An exposed β-strand edge poses a particular chemical problem. Its backbone offers hydrogen bonds to any strand that lines up beside it, so a binder must also fit the surrounding side chains, here a mixture of aromatic, aliphatic and positively charged groups. The target was a CHRD domain-containing protein from Bacteroidota, possibly one domain of a longer chain, and the binder was a 93-residue miniprotein. All structures and binding changes described here were predicted by computation, and none was observed in an experiment.

Target sequence: MCYVRVTSDKQVYAKLTVSNLETSDALTAAHIHKGAAGVNGGVLLGIYGAGSEFGTTKILSIDDATLTSLTNDAIYVYAHSTAKLGGIVRGQIR

Starting binder: GSNISFDELEKLVESMSEEEKLAIIVKFIKDEFGDEIDIEKMLREQGVKEVSIEAVKDEDGEPFVSMLLRFKNDIFFAKNRAEDFLKVVEELQ

Predicted starting complex, target first:
């Protein structure tokens, strides 16, 4: 499950949980990326830097360029794990 | 939870009024954020500019809903499993 709130005063509230994770696997990080469906893009904003952070609400200050990209570009959320360092869950937001 | 086909989910979503969609999205925000976000204050002070819910599939074909709630100064994006969406729909009936 994924929630992203973008405010006009340049804050992002984000909360992400991953269900059905294999017992031998562990979450490691999550990011928002720029990219349309099926297109891999670079990191736009980091949400989580450790598996223990998943399920918490992050409040992140962003710059004007990031706000513009979050509001106008196609973006997706990507969760990374020990078994899949390139990511295991991709949620297209827009 | 109920098993729903993508076509059934899509038809359910298409049958909903904007008022029903708003109530569902607000419920999801309240359940997930509790006191961290004062959604009632945002409803009163900013006004709702856009509400949408769409049935979507992930890469494995699993059904999800993609939800958007736009206020004057804030945009919420949410993506939830169809199973969790249906539970909220049932709770609000």
């Amino acid at each position: 499950m994924c929630y992203v709130r973008v405010t006009s005063d340049k804050q992002v509230y984000a909360k992400l949980t991953v269900s059905n994770l294999e017992t031998s696997d562990a979450l490691t990080a999550a990011h928002i990326h720029k990219g349309a469906a099926g297109v891999n893009g670079g990191v736009l904003l980091g949400i989580y830097g450790a598996g223990s952070e998943f399920g918490t609400t992050k409040i992140l200050s962003i710059d004007d360029a990031t706000l513009t990209s979050l509001t106008n570009d196609a973006i997706y959320v990507y969760a990374h794990s020990t078994a899949k360092l390139g990511g295991i869950v991709r949620g297209q937001i827009r | 939870g109920s098993n729903i086909s993508f076509d059934e989910l899509e038809k359910l979503v298409e049958s909903m009024s904007e008022e029903e969609k708003l109530a569902i999205i607000v419920k999801f925000i309240k359940d997930e954020f509790g006191d961290e976000i004062d959604i009632e204050k945002m409803l009163r002070e900013q006004g709702v500019k856009e509400v949408s819910i769409e049935a979507v599939k992930d890469e494995d074909g699993e059904p999800f809903v993609s939800m958007l709630l736009r206020f004057k100064n804030d945009i919420f994006f949410a993506k939830n499993r169809a199973e969790d969406f249906l539970k909220v729909v049932e709770e609000l009936q």

Residues below belong to the binder unless marked as the target's. In the starting model, the third strand ran alongside the target's first, with Ile75, Phe77 and Lys79 hydrogen bonding through their backbones to target Val6, Val4 and Cys2. The second helix and the following loop covered target Tyr3 and Lys15, while Asp74 formed a salt bridge with target Arg5. Each variant was compared with its parent, the best design up to that point.

## Variant 1: positions 28 and 66

The effect of Phe28 to Trp and Ser66 to Met was to reduce predicted target engagement. Phe28 had rested on target Tyr3, and the larger indole also reached target Met1. Ser66 had only grazed target Ile93, whereas methionine lay against target Gly91. The added contact did not explain the decline, and the starting design remained the parent.

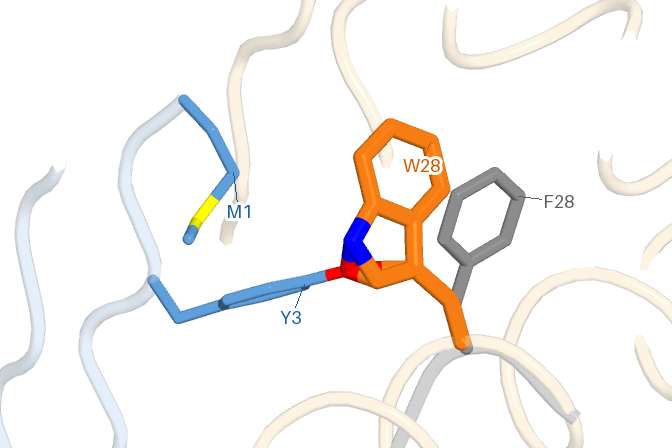
Phe28 to Trp beside target Met1 and Tyr3, with the old side chain gray, the new one orange and target residues blue. Each close-up shows one of several predicted models, with close polar atoms joined by dashes; the text goes by what most predictions agree on, which may be fewer bonds.

## Variant 2: positions 32, 75 and 81

After Glu32 to Leu, Ile75 to Pro and Arg81 to Gln, the binder was predicted to hold on far more loosely, and no reliable complex emerged. Glu32 had formed a salt bridge with target Lys15, Ile75 had paired with target Val6, and Arg81 had brushed target Ser19. Proline lacks a backbone NH and fits strands poorly, making it a plausible culprit, though it was not tested alone.

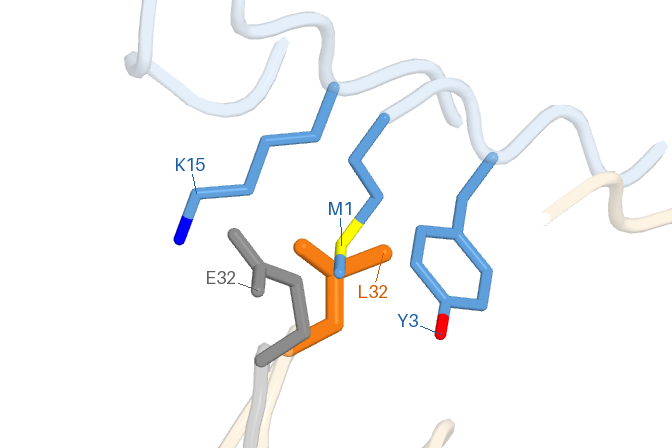
Glu32 to Leu, with target Met1, Tyr3 and Lys15.

## Variant 3: positions 36 and 77

Glu36 to Asn and Phe77 to Tyr left the modelled hold about as it was. The shorter Asn36 lost the hydrogen bond to target Thr57. Tyr77 kept the strand pairing and, like phenylalanine, touched target Val4, Ile93 and Arg94, suggesting room for a hydroxyl but no benefit from it. Neither mutation was kept.

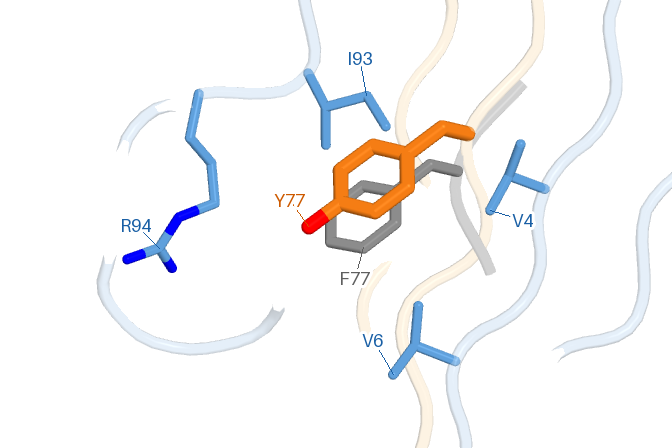
Phe77 to Tyr, with target Val4, Val6, Ile93 and Arg94.

## Variant 4: positions 28 and 36

The variant with Phe28 to Gln and Glu36 to Pro performed on par with the parent in the predictions. Gln28 still lay against target Tyr3 and added a hydrogen bond to it, while Pro36 made no lasting target contact. Apparently neither the ring at 28 nor the bond from 36 to target Thr57 was essential. The parent stayed.

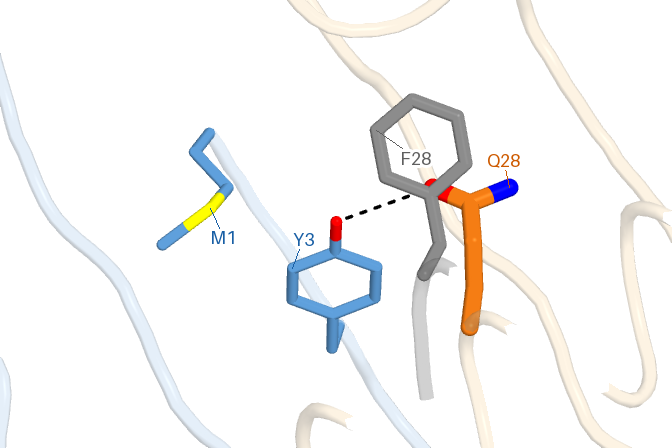
Phe28 to Gln, with target Met1 and Tyr3.

## Variant 5: positions 32, 75 and 76

With Glu32 to Leu, Ile75 to Leu and Phe76 to Glu, predicted affinity fell. Leu32 gave up the salt bridge to target Lys15 but reached target Met1, and Leu75 kept its backbone pairing. Where Phe76 had leaned on target Arg5, glutamate formed a salt bridge, along with a hydrogen bond to target Tyr3. These gains may not have repaid the cost of stripping water from a charged group, and the set was dropped.

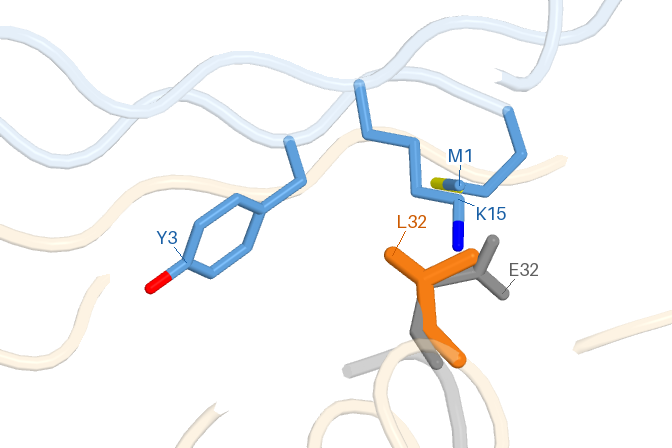
Glu32 to Leu near target Met1, Tyr3 and Lys15.

## Variant 6: positions 77 and 78

Phe77 to Ile and Ala78 to Arg reduced computed engagement relative to the parent. The binder shifted, and Ile77 lost both the backbone bond to target Val4 and the phenyl ring's packing. Ala78 had sat against target Tyr3, but arginine met target Met1 instead. A long side chain may not have fitted there, although either mutation could have disturbed the strand. Both were discarded.

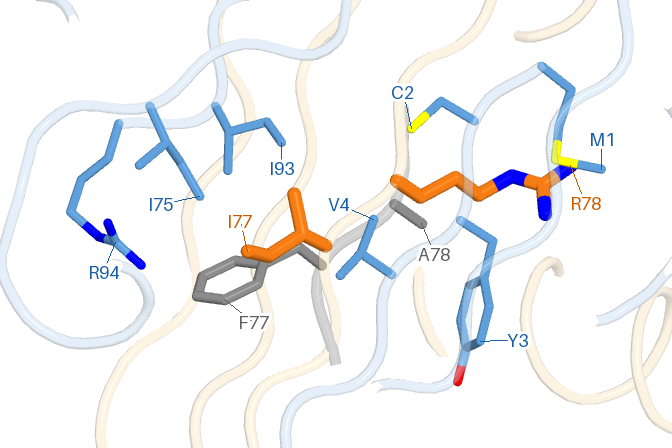
Phe77 to Ile and Ala78 to Arg, with target Met1, Cys2, Tyr3, Val4, Ile93 and Arg94.

## Variant 7: positions 32, 37 and 75

After Glu32 to Asp, Ile37 to Leu and Ile75 to Lys, the modelled binder held on more loosely. Asp32 kept a backbone hydrogen bond to target Lys15 but lost the salt bridge and the packing on target Tyr3 and Lys15, perhaps because it was shorter. Leu37 lost a faint contact with target Arg5, and Lys75 preserved the strand pairing. The parent was unchanged.

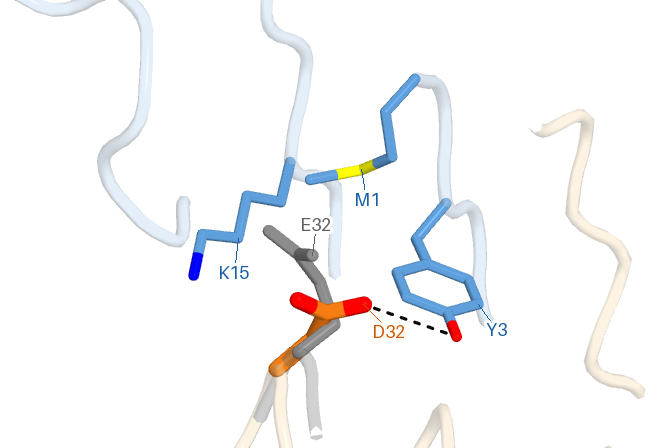
Glu32 to Asp, with target Met1, Tyr3 and Lys15.

## Variant 8: positions 75 and 80

Ile75 to Gln and Asn80 to Val left the predicted hold much as it was, and neither was kept. Gln75 still paired with target Val6, as would be expected of a bond that needs only the main chain. Val80, like asparagine, merely skimmed target Met1 and Tyr3.

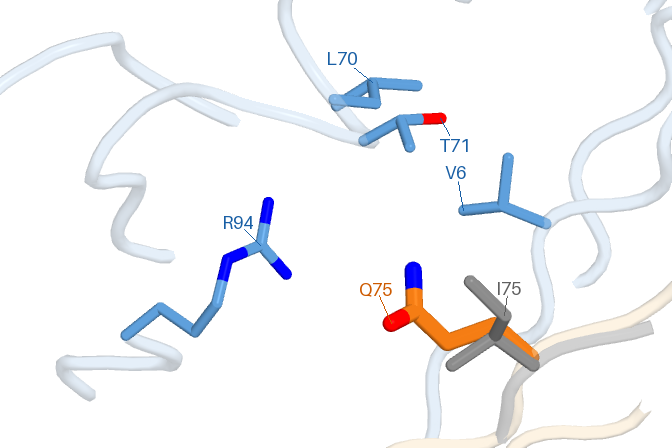
Ile75 to Gln, with target Val6, Leu70, Thr71 and Arg94.

## Variant 9: positions 33, 76 and 77

The variant with Phe33 to Trp, Phe76 to Val and Phe77 to Leu performed better than the parent in the predictions. Phe33 had touched target Tyr3, Lys15 and Thr57. Tryptophan kept these, spread across target Val4, Arg5, Tyr13 and Ala14, and hydrogen bonded to target Thr57. An indole offers a broad face and an NH donor, which plausibly suited this partly polar surface.

Val76 still packed on target Arg5, while Leu77 kept its backbone bond and target Ile93 but lost side-chain contact with target Val4 and Arg94. The salt bridge from Glu32 also disappeared. Trp33 changed the contacts most, but its share of the gain was not isolated. All three mutations entered the new parent.

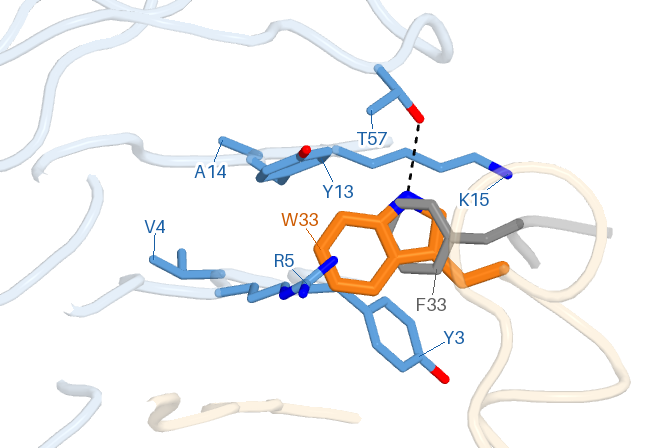
Phe33 to Trp, with target Tyr3, Val4, Arg5, Tyr13, Ala14, Lys15 and Thr57.

## Variant 10: positions 36 and 76

With Glu36 to Tyr and Val76 to Ala, predicted affinity fell sharply. Tyr36 lay on target Thr57 as glutamate had, but Ala76 touched target Tyr3 in place of target Arg5. Phe28 and Glu32 both lost their packing on target Tyr3, suggesting that the helix had been unsettled. The pair was dropped.

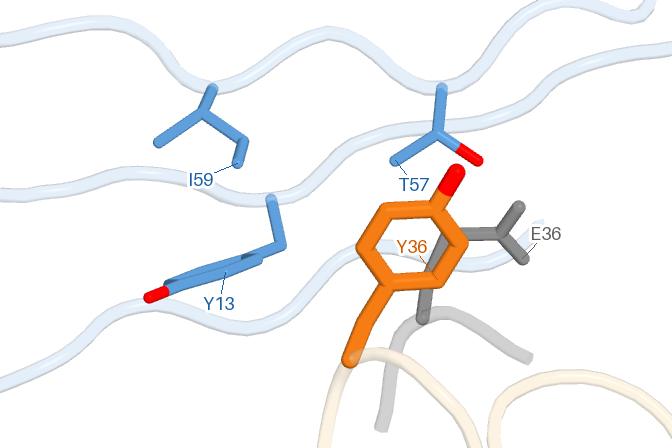
Glu36 to Tyr, with target Tyr13, Thr57 and Ile59.

## Variant 11: positions 29, 79 and 81

Ile29 to Tyr, Lys79 to Tyr and Arg81 to Gln gave computed engagement comparable to the parent's. Tyr29 remained at the fringe of target Tyr3, and Gln81 preserved a hydrogen bond to target Ser19. Tyr79 kept lysine's contacts and added a hydrogen bond to the backbone of target Arg90, but Trp33 lost its bond to target Thr57. Gains and losses may have cancelled, and the parent stayed.

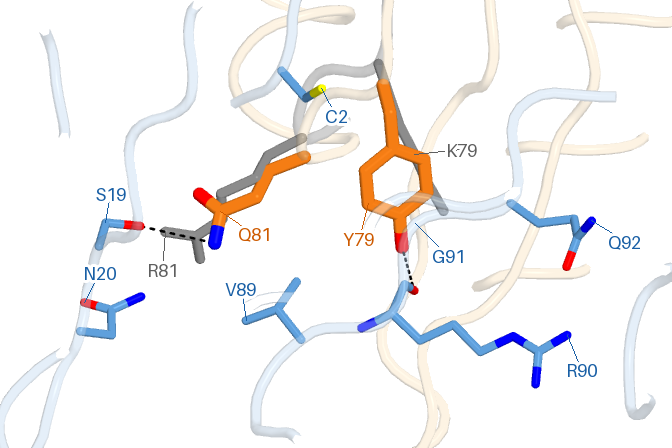
Lys79 to Tyr and Arg81 to Gln, with target Cys2, Ser19, Arg90 and Gly91.

## Variant 12: positions 32, 36 and 59

After Glu32 to Phe, Glu36 to Gln and Glu59 to Arg, the binder was expected to hold on more loosely. Phe32 added contact with target Met1, and Gln36 added a hydrogen bond to target Thr57. Glu59 had lain against target Arg90, a contact that arginine lost. Removing three acids near a basic surface may have outweighed the additions, and none of the mutations was kept.

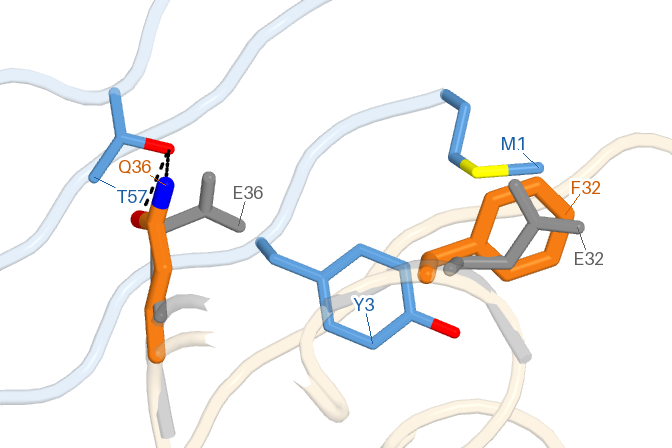
Glu32 to Phe and Glu36 to Gln, with target Met1, Tyr3 and Thr57.

## Variant 13: positions 59, 77 and 78

Glu59 to Gly, Leu77 to Phe and Ala78 to Phe left the predicted hold looser. Gly59 lost target Arg90, while Phe77 regained its packing on target Val4 and Arg94. Phe78 touched target Tyr3 as alanine had, but Phe28 and Glu32 no longer did, so the added ring may have crowded out the helix. The variant was set aside.

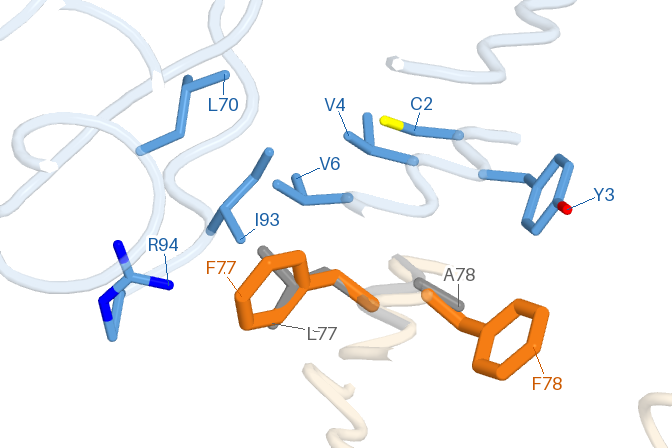
Leu77 to Phe and Ala78 to Phe, with target Cys2, Tyr3, Val4, Ile93 and Arg94.

## Variant 14: positions 32 and 68

The variant with Glu32 to Asn and Leu68 to Glu outperformed the parent in the predictions. Asn32 kept glutamate's contacts, reached target Met1 and hydrogen bonded to target Tyr3. Leu68 had hardly met target Arg94, whereas Glu68 formed a salt bridge with it. Each new side chain thus found a polar partner, and either could have supplied the gain. Both were carried forward.

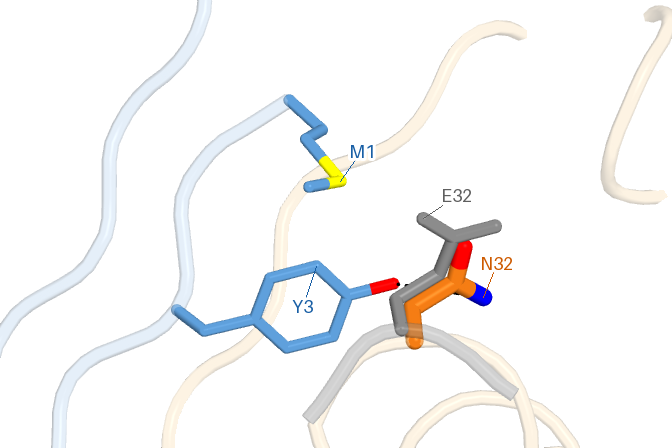
Glu32 to Asn, with target Met1 and Tyr3.

## Variant 15: positions 24, 74 and 75

With Ile24 to Val, Asp74 to Glu and Ile75 to Leu, predicted affinity fell. Position 24 stayed clear of the target, Glu74 kept the salt bridge to target Arg5, and Leu75 still met target Val6 and Thr71. Leu77 lost the packing on target Val4 that it had regained in the parent, but the contacts otherwise offered little explanation. The parent was retained.

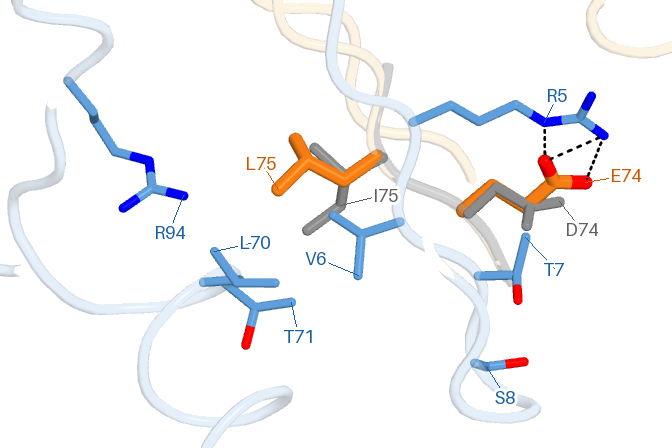
Asp74 to Glu and Ile75 to Leu, with target Arg5, Val6, Thr7, Ser8 and Thr71.

## Variant 16: positions 78 and 79

Ala78 to Tyr and Lys79 to Glu greatly reduced modelled engagement. Tyr78 met target Met1 instead of target Tyr3, and Asn32 lost its bonds to target Tyr3 and Lys15, again suggesting crowding. Glu79 stayed paired with target Cys2 but lost lysine's hydrogen bond to the backbone of target Gln92. Both mutations were discarded.

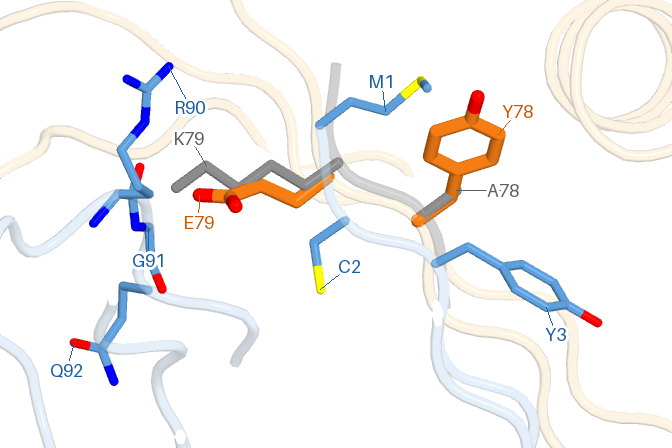
Ala78 to Tyr and Lys79 to Glu, with target Met1, Cys2, Tyr3, Gly91 and Gln92.

## Variant 17: positions 74 and 77

After Asp74 to Glu and Leu77 to Gln, the binder was predicted to hold on far more loosely. Glu74 again kept aspartate's contacts. Gln77 retained the backbone bond and touched target Ile93, but no longer packed on target Val4. An amide probably suited these greasy neighbors poorly, though Glu74 had also appeared in an earlier weaker variant. Neither was kept.

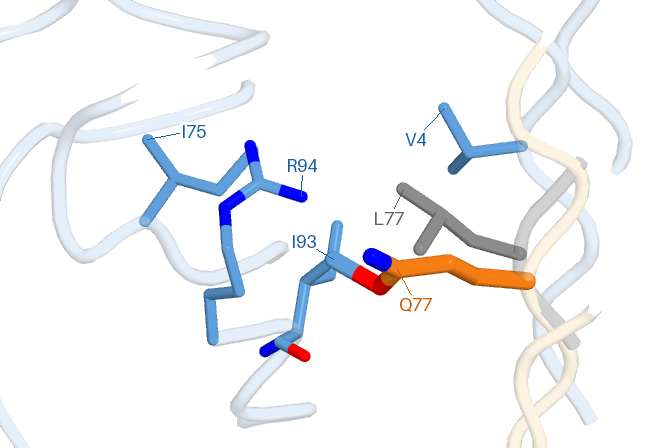
Leu77 to Gln, with target Val4, Ile75, Ile93 and Arg94.

## Variant 18: positions 36 and 68

Glu36 to Leu and Glu68 to Val left the predicted hold far looser, with no dependable binding arrangement. In the parent, Glu36 had rested on target Thr57 and Glu68 had paired with target Arg94. Valine could not form that salt bridge, but earlier parents had bound in the models without it, so its loss was unlikely to be the whole explanation. The parent stayed.

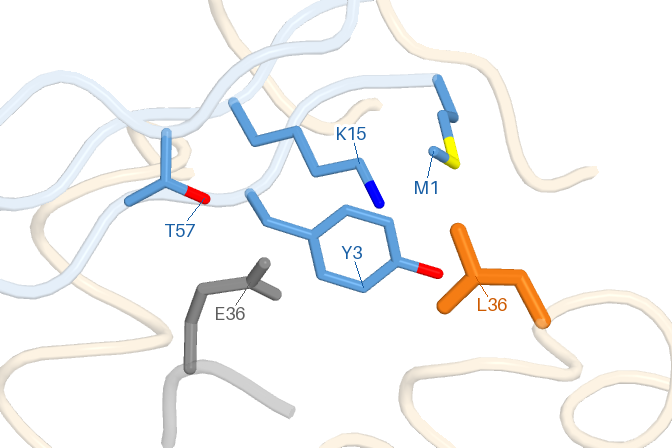
Glu36 to Leu laid onto the parent's pose, with target Met1, Tyr3, Lys15 and Thr57.

## Variant 19: positions 28 and 79

The variant with Phe28 to Met and Lys79 to Leu performed better than the parent in the predictions. Met28, like the ring before it, only grazed target Tyr3. Leu79 lost the hydrogen bond to target Gln92 but kept the pairing with target Cys2 and the packing on target Gly91. Elsewhere, Ile29 and Asn80 settled against target Tyr3, and Ser66 against target Ile93. The gain may have come from this wider adjustment, and both mutations were kept.

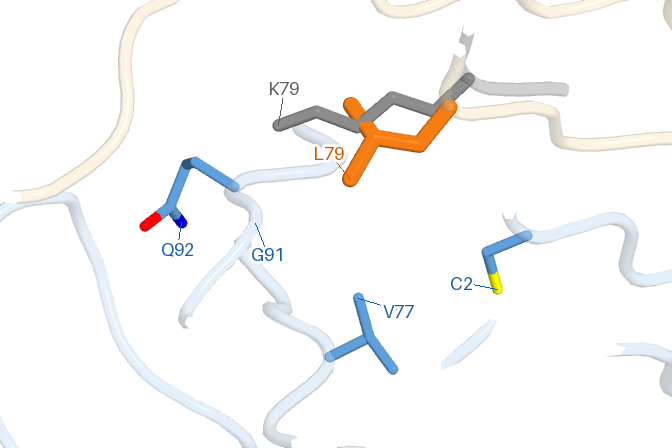
Lys79 to Leu, with target Cys2, Val77, Gly91 and Gln92.

## What the target wants

Variant 19 was the best design overall, with a confidently modelled interface and far better predicted binding than the start. It carried Met28, Asn32, Trp33, Glu68, Val76, Leu77 and Leu79.

Final binder: GSNISFDELEKLVESMSEEEKLAIIVKMIKDNWGDEIDIEKMLREQGVKEVSIEAVKDEDGEPFVSMELRFKNDIVLALNRAEDFLKVVEELQ

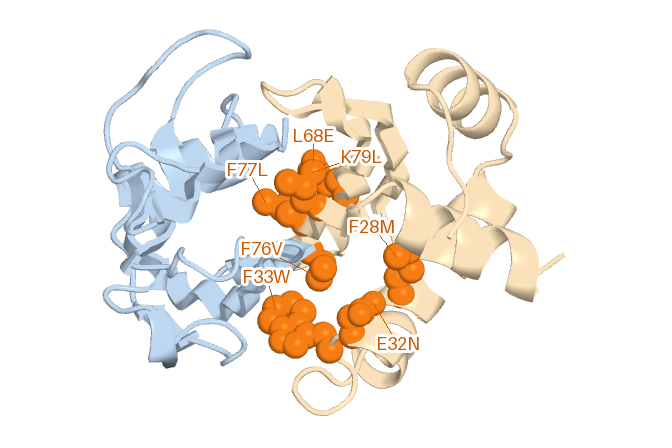
The final complex, with the target pale blue, the binder pale orange and side chains that differ from the start as orange spheres.

The predictions favored an intact strand, with positions 75, 77 and 79 pairing with target Val6, Val4 and Cys2. Along it, they favored leucine or, on the starting design, an aromatic ring at 77 beside target Ile93, valine at 76 against target Arg5, alanine at 78 against target Tyr3, and leucine at 79 over target Gly91. Beside the strand, they favored tryptophan at 33 to cover the sheet and asparagine at 32 to hydrogen bond with target Tyr3. Aspartate at 74 and glutamate at 68 complemented target Arg5 and Arg94.

The predictions went against variants with proline at 75, bulk at 78, alanine at 76, glutamine at 77, or large hydrophobic side chains at 32. Once Trp33 was present, every variant that replaced Glu36 also fared worse. Because mutations always came in groups, these preferences remain inferences about combinations, and extra contacts alone were no guarantee of better predicted binding.